The binder covers a mostly helical surface on an M48 family metallopeptidase from Aliarcobacter, where two short loops lie among the helices and aromatic side chains mix with lysines and glutamates. It is an antibody Fv, made of a heavy and a light variable domain. Every structure here, and every gain, loss or tie, is a computational estimate rather than a measurement.

Target sequence: MVKLKDLDKFYKEEIQKIIPSLVEKYSNLMQLYPTKISYRKNRRTWGSCNFKNELNFNILLAKYPIFIIEYIVIHELAHIKHKNHSKDFYFLVEKFSPNYKKIEKFFKTLL

Starting design: VH: QVQLVQSGAEVKKPGASVKVSCKAFGYNFLFMLLHWVRQAPGQGLEWVGWIFTINDMKNYAQKFQGRVTMTRDTSISTAYMELSRLRSDDTAVYYCARLNRYLNALDIWGQGTMVTVSS VL: DIQMTQSPSSVSASVGDRVTIACRASESIIFKLNWYQQRPGKAPQLLIYAASTLASGVPSRFSGSGSGTDFTLTINSLQPEDFATYYCQQALWYPFTFGGGTKLEIK

The two are predicted to dock like this:
């Protein structure tokens, strides 16, 4: 039986295998480059992008299918260019994640 | 080396149910995104659905909604697909396959389980 | 649902030939296209993922190309072990869908 602390370690290890390659792929496609990537367990958010373009990703993303993780990466990368959830932000997201509305709907059913 | 080993062939009558097992070796079953794909004799590949082992999340093709149930038992590294109310056109080889999340592709396949539905 | 159309449905070729198989998606799948080889009586095996990247252990005579809706699998210098059925598969969104398959027969 895996202890709770050990399970968070497994989540972090798994997400650290997945996120860097996705960020590399999508940052090159979008021509948007973060300055730092970090990971934490978070109760309320799946990711963030601060004013220095440092990205943070929730380790609990490891519990979700790849298309959800991919969408979150694209979403946070888009914040490098658009710091709010404007029409321009979603236009950018849609360009690289054309199914984002379906992904968001599906994600709500998993929560 | 990662392997997926499935249960043996089944012969069923219309209206019965079948439960196919898929046991994983040599991989951390905890994070396995396991897909089920079937192939009727002489036909192509048809996606049935997936189960994610860590949290028991599932997604089924609309065609199978209400007839298929995917489960797993993490203590024995085994996933299951049960198909109920069988009909003759459910006769197929049923494969379990791992979706490799780094590749976004089905990179490890079980050997397949023939399910024959006949009167 | 995203429909995948393969052509041709079958092809006969000789050892050493170059064979090209086409796959078309009903809408853009960007680069999320996989190719599988299925030998008679065996499970499918991954050949190519992300349209053009060879899976581990796949011989260099196999190559994939394309993006958007039109994709191609090419086998250079066909070998006897390449006798199989080949399937393309889109990995953009559920349900995952496969092409109808291309049966490659060695003369």
């Amino acid at each position: 039986m895996v202890k709770l602390k050990d399970l968070d370690k497994f989540y972090k290890e798994e997400i650290q295998k997945i996120i860097p390659s996705l960020v590399e792929k999508y940052s090159n496609l979008m021509q948007l480059y973060p300055t730092k990537i970090s990971y934490r367990k978070n109760r309320r958010t799946w990711g963030s992008c601060n004013f220095k373009n440092e990205l943070n990703f929730n380790i609990l993303l490891a519990k979700y299918p790849i298309f959800i993780i991919e969408y979150i990466v694209i979403h946070e990368l888009a914040h490098i260019k658009h710091k709010n959830h404007s029409k321009d932000f979603y236009f950018l997201v849609e360009k690289f994640s054309p199914n984002y509305k379906k992904i968001e709907k599906f994600f709500k059913t998993l929560l | 080396q990662v392997q997926l080993v499935q249960s043996g062939a089944e012969v069923k009558k219309p209206g019965a149910s079948v439960k196919v097992s898929c046991k994983a070796f040599g991989y951390n079953f905890l994070f396995m995104l396991l897909h089920w794909v079937r192939q009727a004799p002489g036909q192509g590949l048809e996606w049935v659905g997936w189960i994610f082992t860590i949290n028991d999340m599932k997604n089924y093709a609309q065609k199978f909604q209400g007839r298929v149930t995917m489960t797993r038992d993490t203590s024995i590294s085994t996933a299951y697909m049960e198909l109920s109310r069988l009909r003759s056109d459910d006769t197929a080889v049923y494969y379990c396959a791992r979706l490799n999340r780094y590749l976004n592709a089905l990179d490890i396949w079980g050997q397949g389980t023939m399910v024959t539905v006949s009167s | 649902d995203i429909q995948m159309t393969q052509s041709p449905s079958s092809v006969s070729a000789s050892v050493g030939d170059r064979v090209t198989i086409a796959c078309r998606a009903s809408e853009s799948i960007i680069f999320k296209l996989n190719w599988y080889q299925q030998r008679p009586g065996k499970a499918p095996q991954l050949l190519i993922y992300a349209a053009s990247t060879l899976a581990s252990g796949v011989p260099s005579r196999f190559s994939g190309s394309g993006s958007g809706t039109d994709f191609t699998l090419t086998i250079n210098s066909l070998q006897p072990e390449d006798f199989a059925t080949y399937y393309c598969q889109q990995a953009l969104w559920y349900p995952f869908t496969f092409g109808g398959g291309t049966k490659l027969e060695i003369k």

Numbering runs sequentially along each chain, not by an antibody scheme. Binder residues are labelled heavy or light, and unlabelled residues are the target's. Each trial edits the template, the best design so far, which at first is the starting design.

Trial 1 is heavy F52E + heavy R101W. The phenylalanine rests against K63 and Y64. The arginine forms a salt bridge with E14, touches I18 and I66, and hydrogen-bonds to the backbone of A62 and Y64. The pair appears to impair predicted binding severely. The variant cannot be placed reliably, so its contacts are unknown, but tryptophan probably cannot reproduce arginine's hydrogen bonds, and glutamate puts a charge where a ring lay.

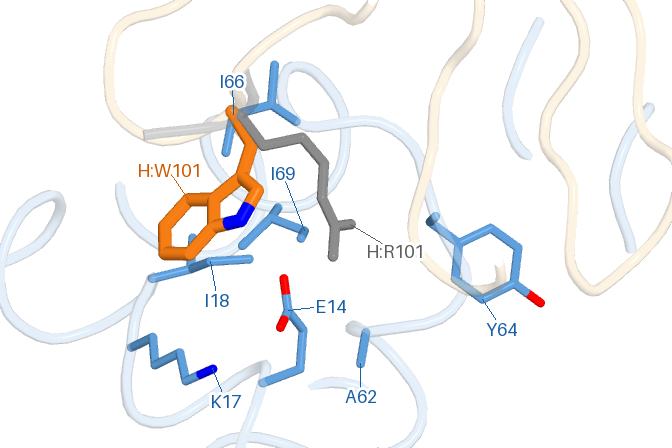
Heavy R101W laid onto the template's pose near E14, I18, A62, Y64 and I66, with the old side chain gray, the new one orange and target residues blue. Each close-up shows one of several predicted models, with close polar atoms joined by dashes; the text counts only contacts that most of the models share.

Trial 2 is heavy F52Y + light W93F. The phenylalanine meets K63 and Y64, while the tryptophan spans F67, K102, I103 and F106. With the template as the baseline, the pair lowers predicted affinity. No dependable pose emerges to explain why. Keeping both residues aromatic is evidently no guarantee of a neutral change.

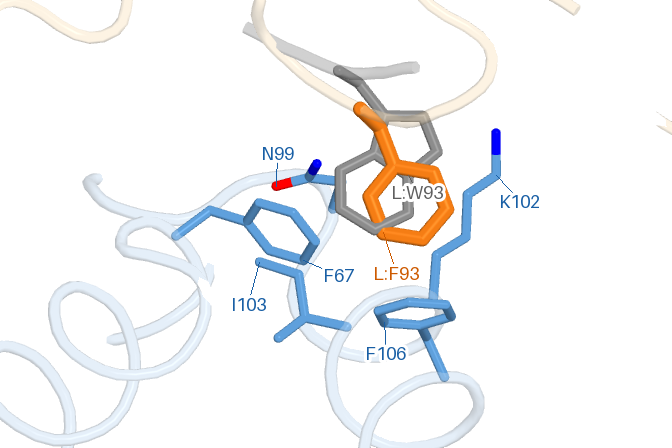
Light W93F beside F67, K102, I103 and F106.

Trial 3 is heavy F31Y + heavy I54P. The phenylalanine touches F10, Y11 and E14, and the isoleucine touches Y11 and K63. Once these edits are made, the binder is expected to grip about as tightly as the template, which stays. Tyrosine keeps only F10, and proline has no lasting contact, suggesting that the packing on Y11 is dispensable.

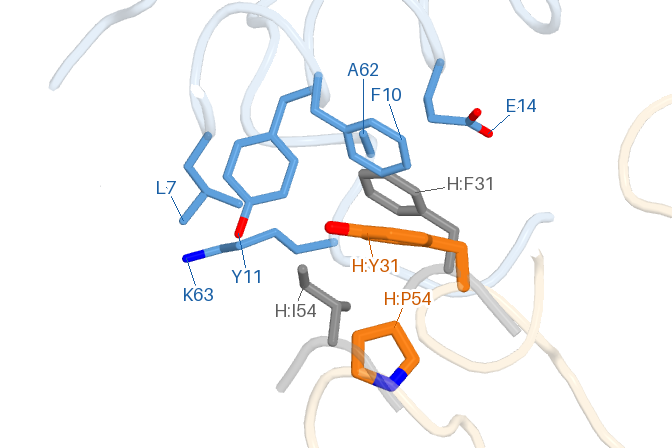
Heavy F31Y + heavy I54P near F10, Y11, E14 and K63.

Trial 4 is heavy R101Y + light W93I. It replaces the arginine that bonds to E14 and the backbone of A62 and Y64, and the tryptophan lying against F67, K102, I103 and F106. The variant is predicted to lose much affinity. It has no reliable pose, though a second aromatic replacement faring badly hints that the arginine's backbone bonds matter.

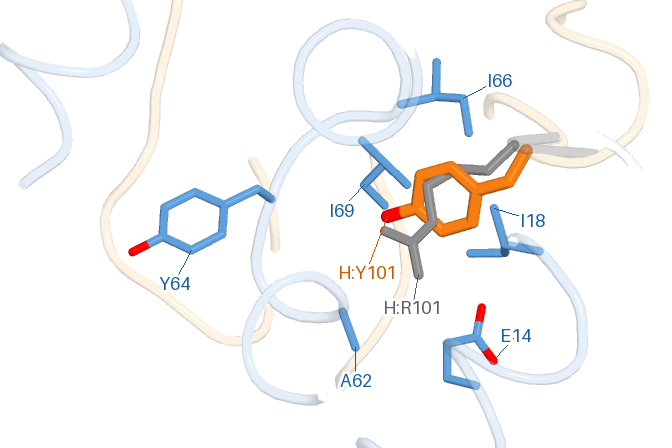
Heavy R101Y laid onto the template's pose near E14, A62, Y64 and I66.

Trial 5 is heavy N59I + light F31L, whose original residues touch F106 and K25 respectively. Carrying both, the binder is predicted to be no different in strength, and the template stays. Isoleucine still meets F106, whereas leucine makes no steady contact. Heavy M57 gains P65 as heavy W50 loses F106, so small packing changes may cancel.

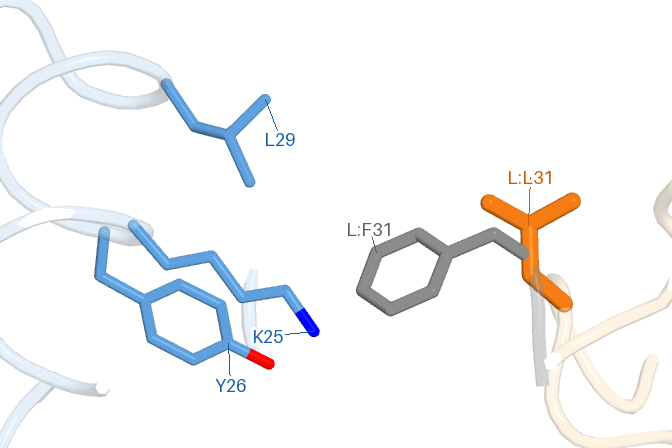
Light F31L near K25, Y26 and L29.

Trial 6 is heavy F52W + light Y94V. The phenylalanine lies on K63 and Y64, and the tyrosine on F67. Predicted status: affinity greatly diminished versus the template. No trustworthy pose is found. Tryptophan may crowd the target loop, or valine may fit poorly by F67, but the two effects cannot be separated.

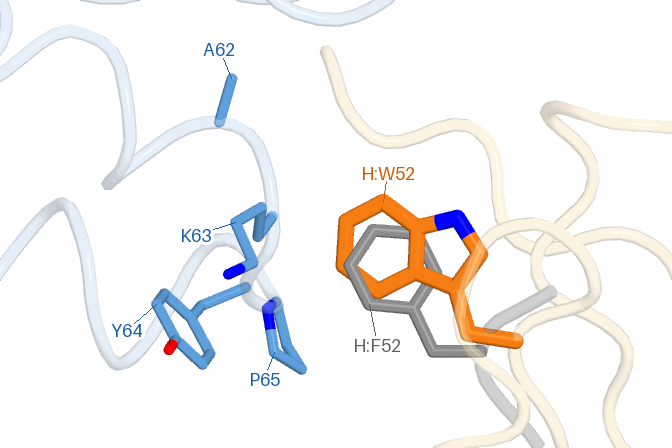
Heavy F52W beside A62, K63, Y64 and P65.

Trial 7 is heavy I54Q + light W93K. The isoleucine contacts Y11 and K63, and the tryptophan covers F67, K102, I103 and F106. The pair appears to weaken modelled binding sharply. The new contacts are unresolved, but lysine would bring a positive charge to a largely nonpolar patch beside K102, which is plausibly costly.

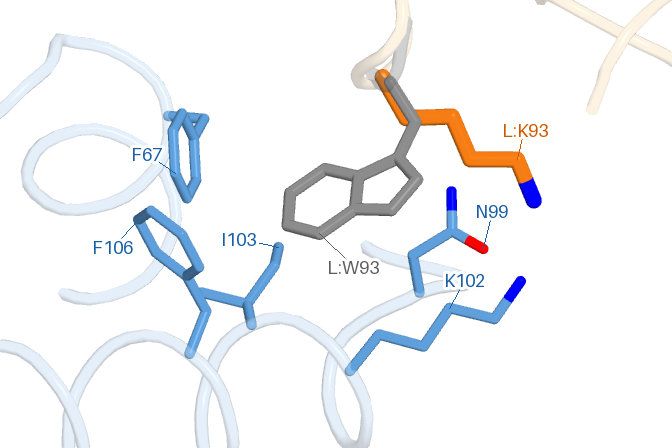
Light W93K laid onto the template's pose near F67, K102, I103 and F106.

Trial 8 is heavy F31Y + heavy L33F. The phenylalanine touches F10, Y11 and E14, and the leucine touches P65. Relative to the template, the pair raises predicted affinity, and both edits are carried forward. Tyrosine again keeps F10, while heavy F33 covers Y64 as well as P65. Heavy L30 gains V2, but heavy W50 loses F106, heavy F52 loses Y64, and heavy R101 loses its E14 salt bridge. Since heavy F31Y was part of a tie in trial 3, the broader ring on the target loop is the likelier source of the gain, although it is not tested alone.

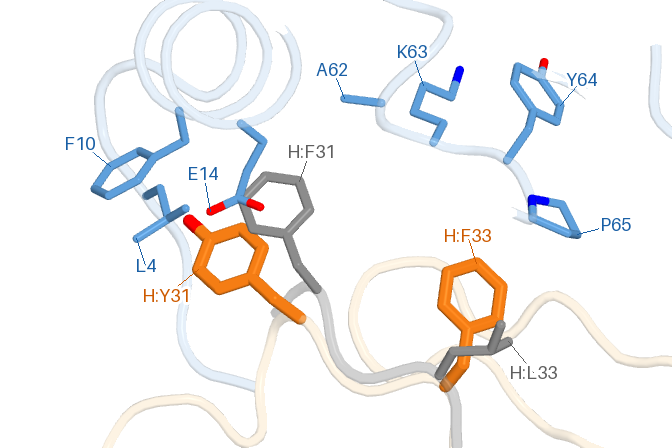
Heavy F31Y + heavy L33F near F10, E14, Y64 and P65.

Trial 9 is light K32H + light W93D. The lysine forms a salt bridge with E70, and the tryptophan sits on F67, K102, I103 and F106. Once these edits are made, the binder is expected to grip far more loosely than the template. No pose is secure. Mostly uncharged histidine probably gives up the salt bridge, and aspartate is an unlikely partner for nonpolar neighbours.

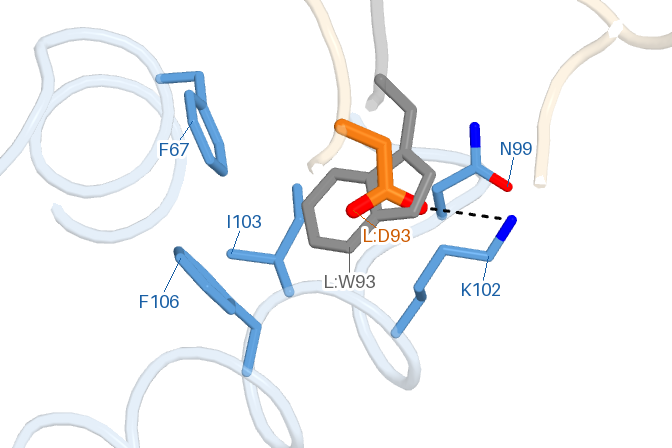
Light W93D beside F67, K102, I103 and F106.

Trial 10 is heavy F33W + heavy N104I. The phenylalanine covers Y64 and P65, and the asparagine touches I66. The variant is predicted to keep the template's affinity and is not adopted. Tryptophan adds K63, and isoleucine stays on I66. There seems to be room for a larger ring here, with no evident reward.

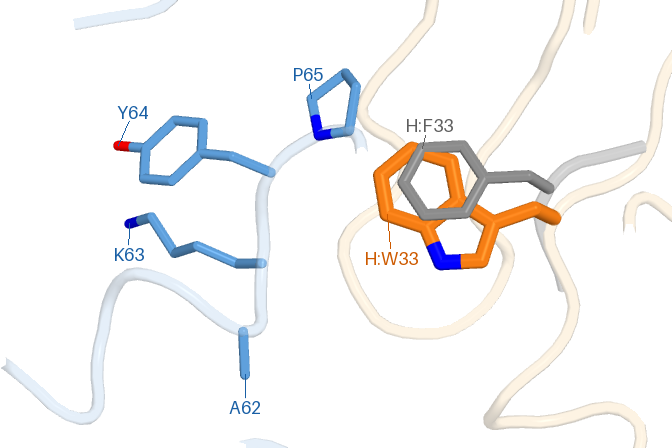
Heavy F33W against K63, Y64 and P65.

Trial 11 is heavy N104F + light K32N, replacing the asparagine on I66 and the lysine paired with E70. Carrying both, the design is computed to be a much weaker binder than the template. Its placement is uncertain. Removing the charge opposite E70 again accompanies a loss, though the bulky phenylalanine could also contribute.

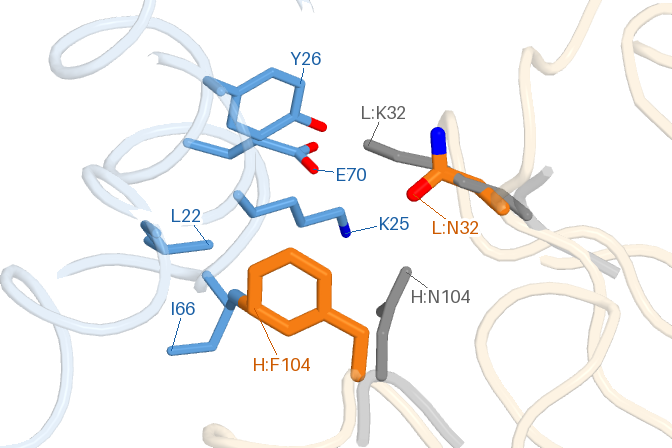
Heavy N104F + light K32N near Y26, I66 and E70.

Trial 12 is light F31W + light Y94R. The phenylalanine leans on K25, and the tyrosine on F67. Predicted status: affinity far below the template's. Without a reliable pose, one can only suggest that arginine's charge is unwelcome beside F67, or that tryptophan is too large by K25.

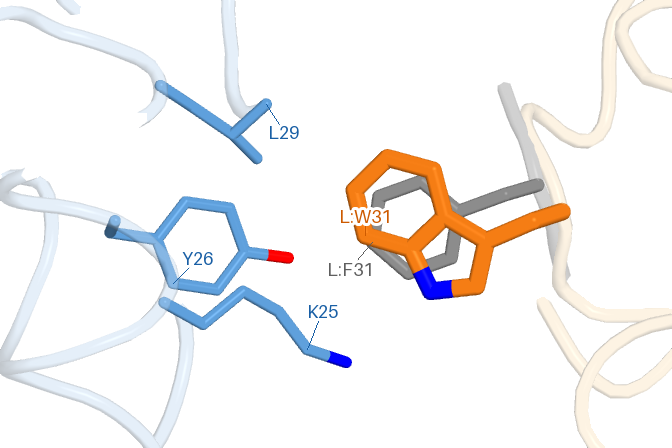
Light F31W near K25, Y26 and L29.

Trial 13 is light I30V + light Y94P. The isoleucine touches P98, and the tyrosine touches F67. The pair appears to improve predicted binding, and the variant becomes the template. Both smaller residues keep those partners. Light F31 gains Y26, and heavy Y31 touches A62 and bonds to its backbone, while heavy N59 loses F106. Proline restricts the backbone and may settle its loop favourably, but the credit belongs to the pair.

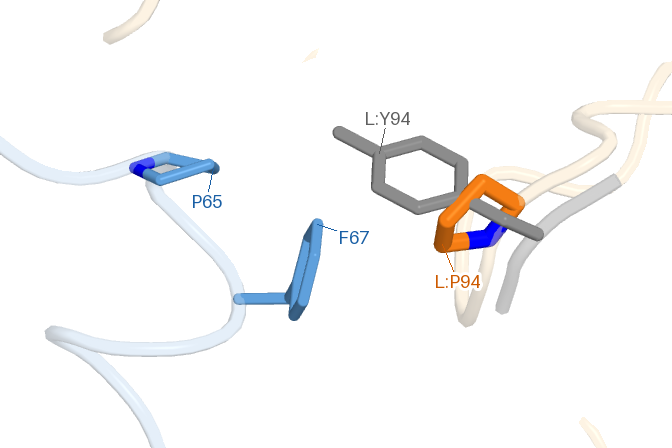
Light Y94P beside P65 and F67.

Trial 14 is light K32R + light W93G. The lysine pairs with E70, and the tryptophan contacts F67, K102, I103 and F106. Once these edits are made, the binder is expected to grip more tightly, and both enter the template. Arginine keeps the salt bridge, lies against Y26 and E70, and hydrogen-bonds to Y26 and the backbone of F96. Glycine only grazes N99. Light V30 gains F96 and heavy N59 regains F106, while heavy Y31 loses contact with A62 and E14.

Arginine's branched, charged tip can serve several partners at once, which may explain the gain. The tryptophan proves dispensable in this setting despite its many neighbours. Its earlier replacements may have suffered from their own side chains or from the accompanying edits.

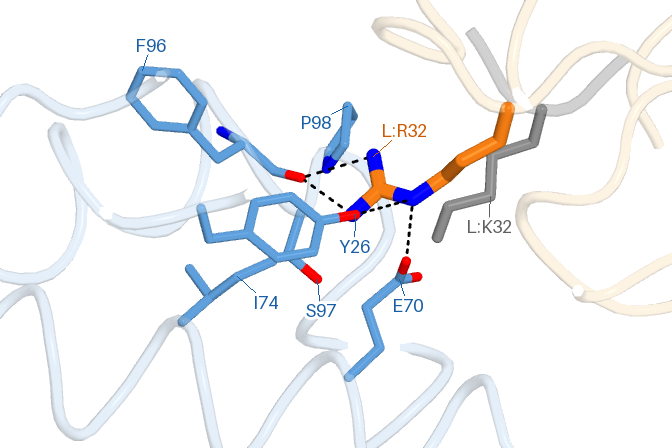
Light K32R among Y26, E70 and F96.

Trial 15 is heavy W50D + light P94K. In this template the tryptophan touches P65 and F106, and the proline touches F67. The variant is predicted to lose a great deal of affinity. It yields no convincing pose. Both edits place charges against nonpolar residues, where shedding water is probably expensive.

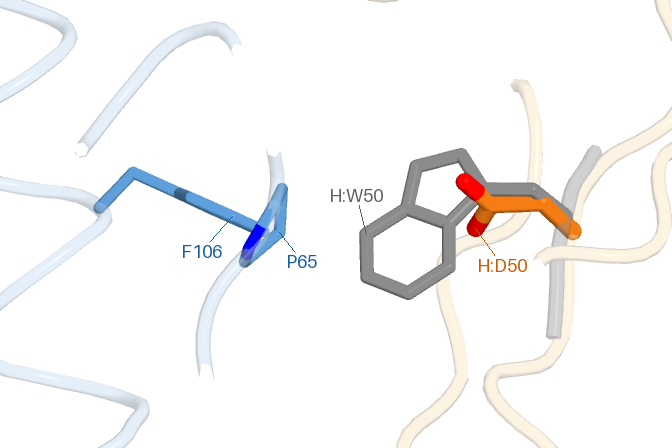
Heavy W50D laid onto the template's pose near P65 and F106.

Trial 16 is heavy Y31K + light L92A. The tyrosine rests on F10, and the leucine on P98 and N99. Carrying both, the design is predicted to be a stronger binder, and it becomes the template. Lysine touches F10 and forms a salt bridge with E14, although the like charge of K17 is close. Alanine hydrogen-bonds to N99 through its own backbone. Light E27 gains a salt bridge with K102, and packing is added between heavy F33 and Y64 and between heavy R101 and I66, while heavy Y102 loses a hydrogen bond to E14. The new pairings plausibly outweigh that loss and the nearby repulsion.

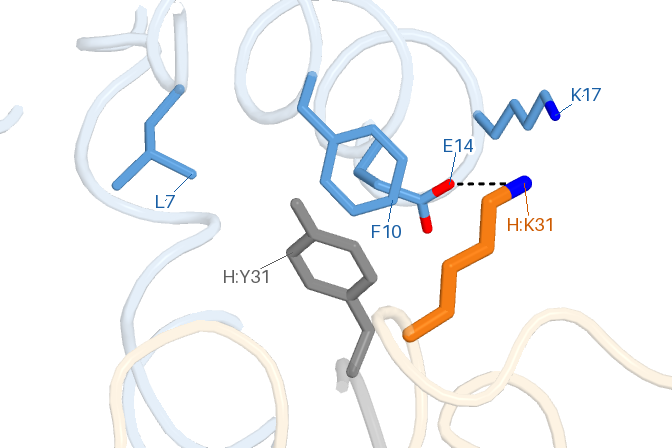
Heavy Y31K near F10, E14 and K17.

Trial 17 is light R32T + light F96V. The arginine bonds to Y26, E70 and the backbone of target F96, while light F96 touches F67. Predicted status: affinity diminished versus the template. Neither shorter residue holds a contact, probably for lack of reach. Heavy K31 also loses E14 and heavy N55 loses its bond to K63. New hydrogen bonds from heavy Y102 to E14 and light S28 to N99 apparently do not compensate.

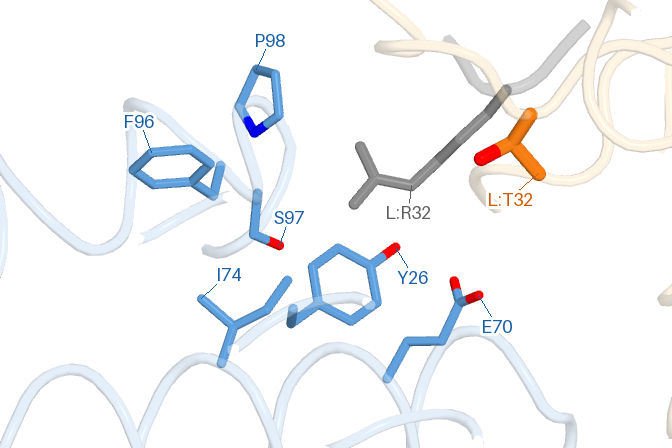
Light R32T near Y26, E70 and target F96.

Trial 18 is heavy N55S + light R32K. The asparagine bonds to the backbone of K63, and the arginine to Y26, E70 and the backbone of F96. The pair appears to impair predicted binding greatly. Serine only brushes K63, and lysine retains just the E70 salt bridge. Light V30 loses F96, while heavy Y102 gains a bond to E14. With the charge preserved, the missing hydrogen bonds are a likely cost, though the contacts do not explain why this loss exceeds that of trial 17.

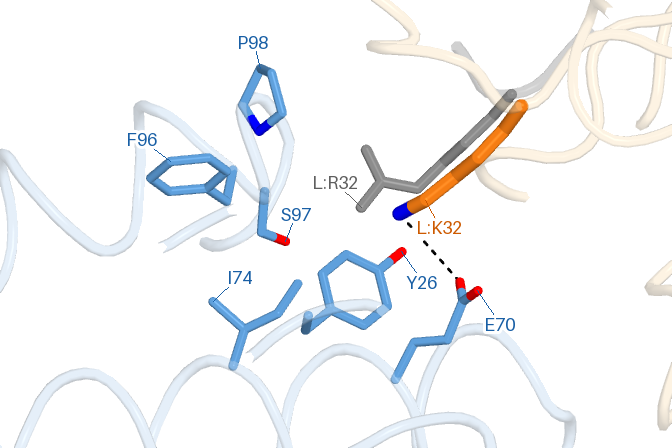
Light R32K near Y26, E70 and F96.

The best design overall comes from trial 16 and is predicted to bind far better than the start, with a confidently modelled interface. Relative to the start, it carries heavy F31K + heavy L33F + light I30V + light K32R + light L92A + light W93G + light Y94P.

Final design: VH: QVQLVQSGAEVKKPGASVKVSCKAFGYNFLKMFLHWVRQAPGQGLEWVGWIFTINDMKNYAQKFQGRVTMTRDTSISTAYMELSRLRSDDTAVYYCARLNRYLNALDIWGQGTMVTVSS VL: DIQMTQSPSSVSASVGDRVTIACRASESIVFRLNWYQQRPGKAPQLLIYAASTLASGVPSRFSGSGSGTDFTLTINSLQPEDFATYYCQQAAGPPFTFGGGTKLEIK

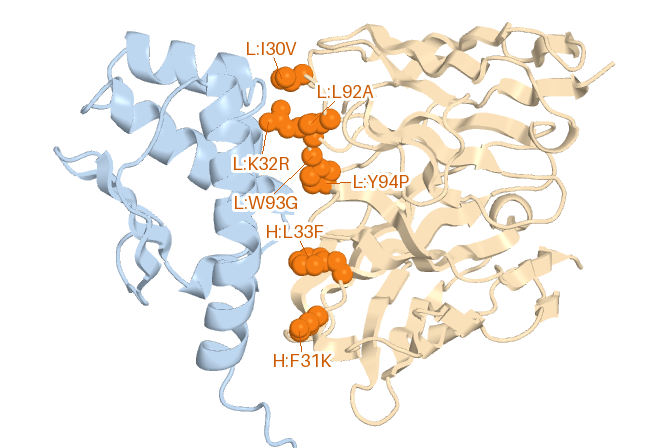
The whole final complex, with the target pale blue, the binder pale orange and side chains that differ from the start as orange spheres.

Because edits come in pairs, each positional preference is an inference. On the heavy chain, the predictions favor surrounding the target stretch from A62 to I66, with heavy R101 and heavy N55 bonding to its backbone and the rings of heavy F33, heavy W50 and heavy F52 packed against it. Lysine at heavy 31 suits E14. On the light chain, they favor arginine at light 32 to join E70, Y26 and the F96 backbone, and nonpolar contact with F67 from light P94 and light F96. Small residues suit light 30, 92 and 93. The predictions disfavor new charges against P65, F67 and F106, aromatic replacements for heavy R101, larger or more polar residues at heavy 52, and loss of the positive charge facing E70.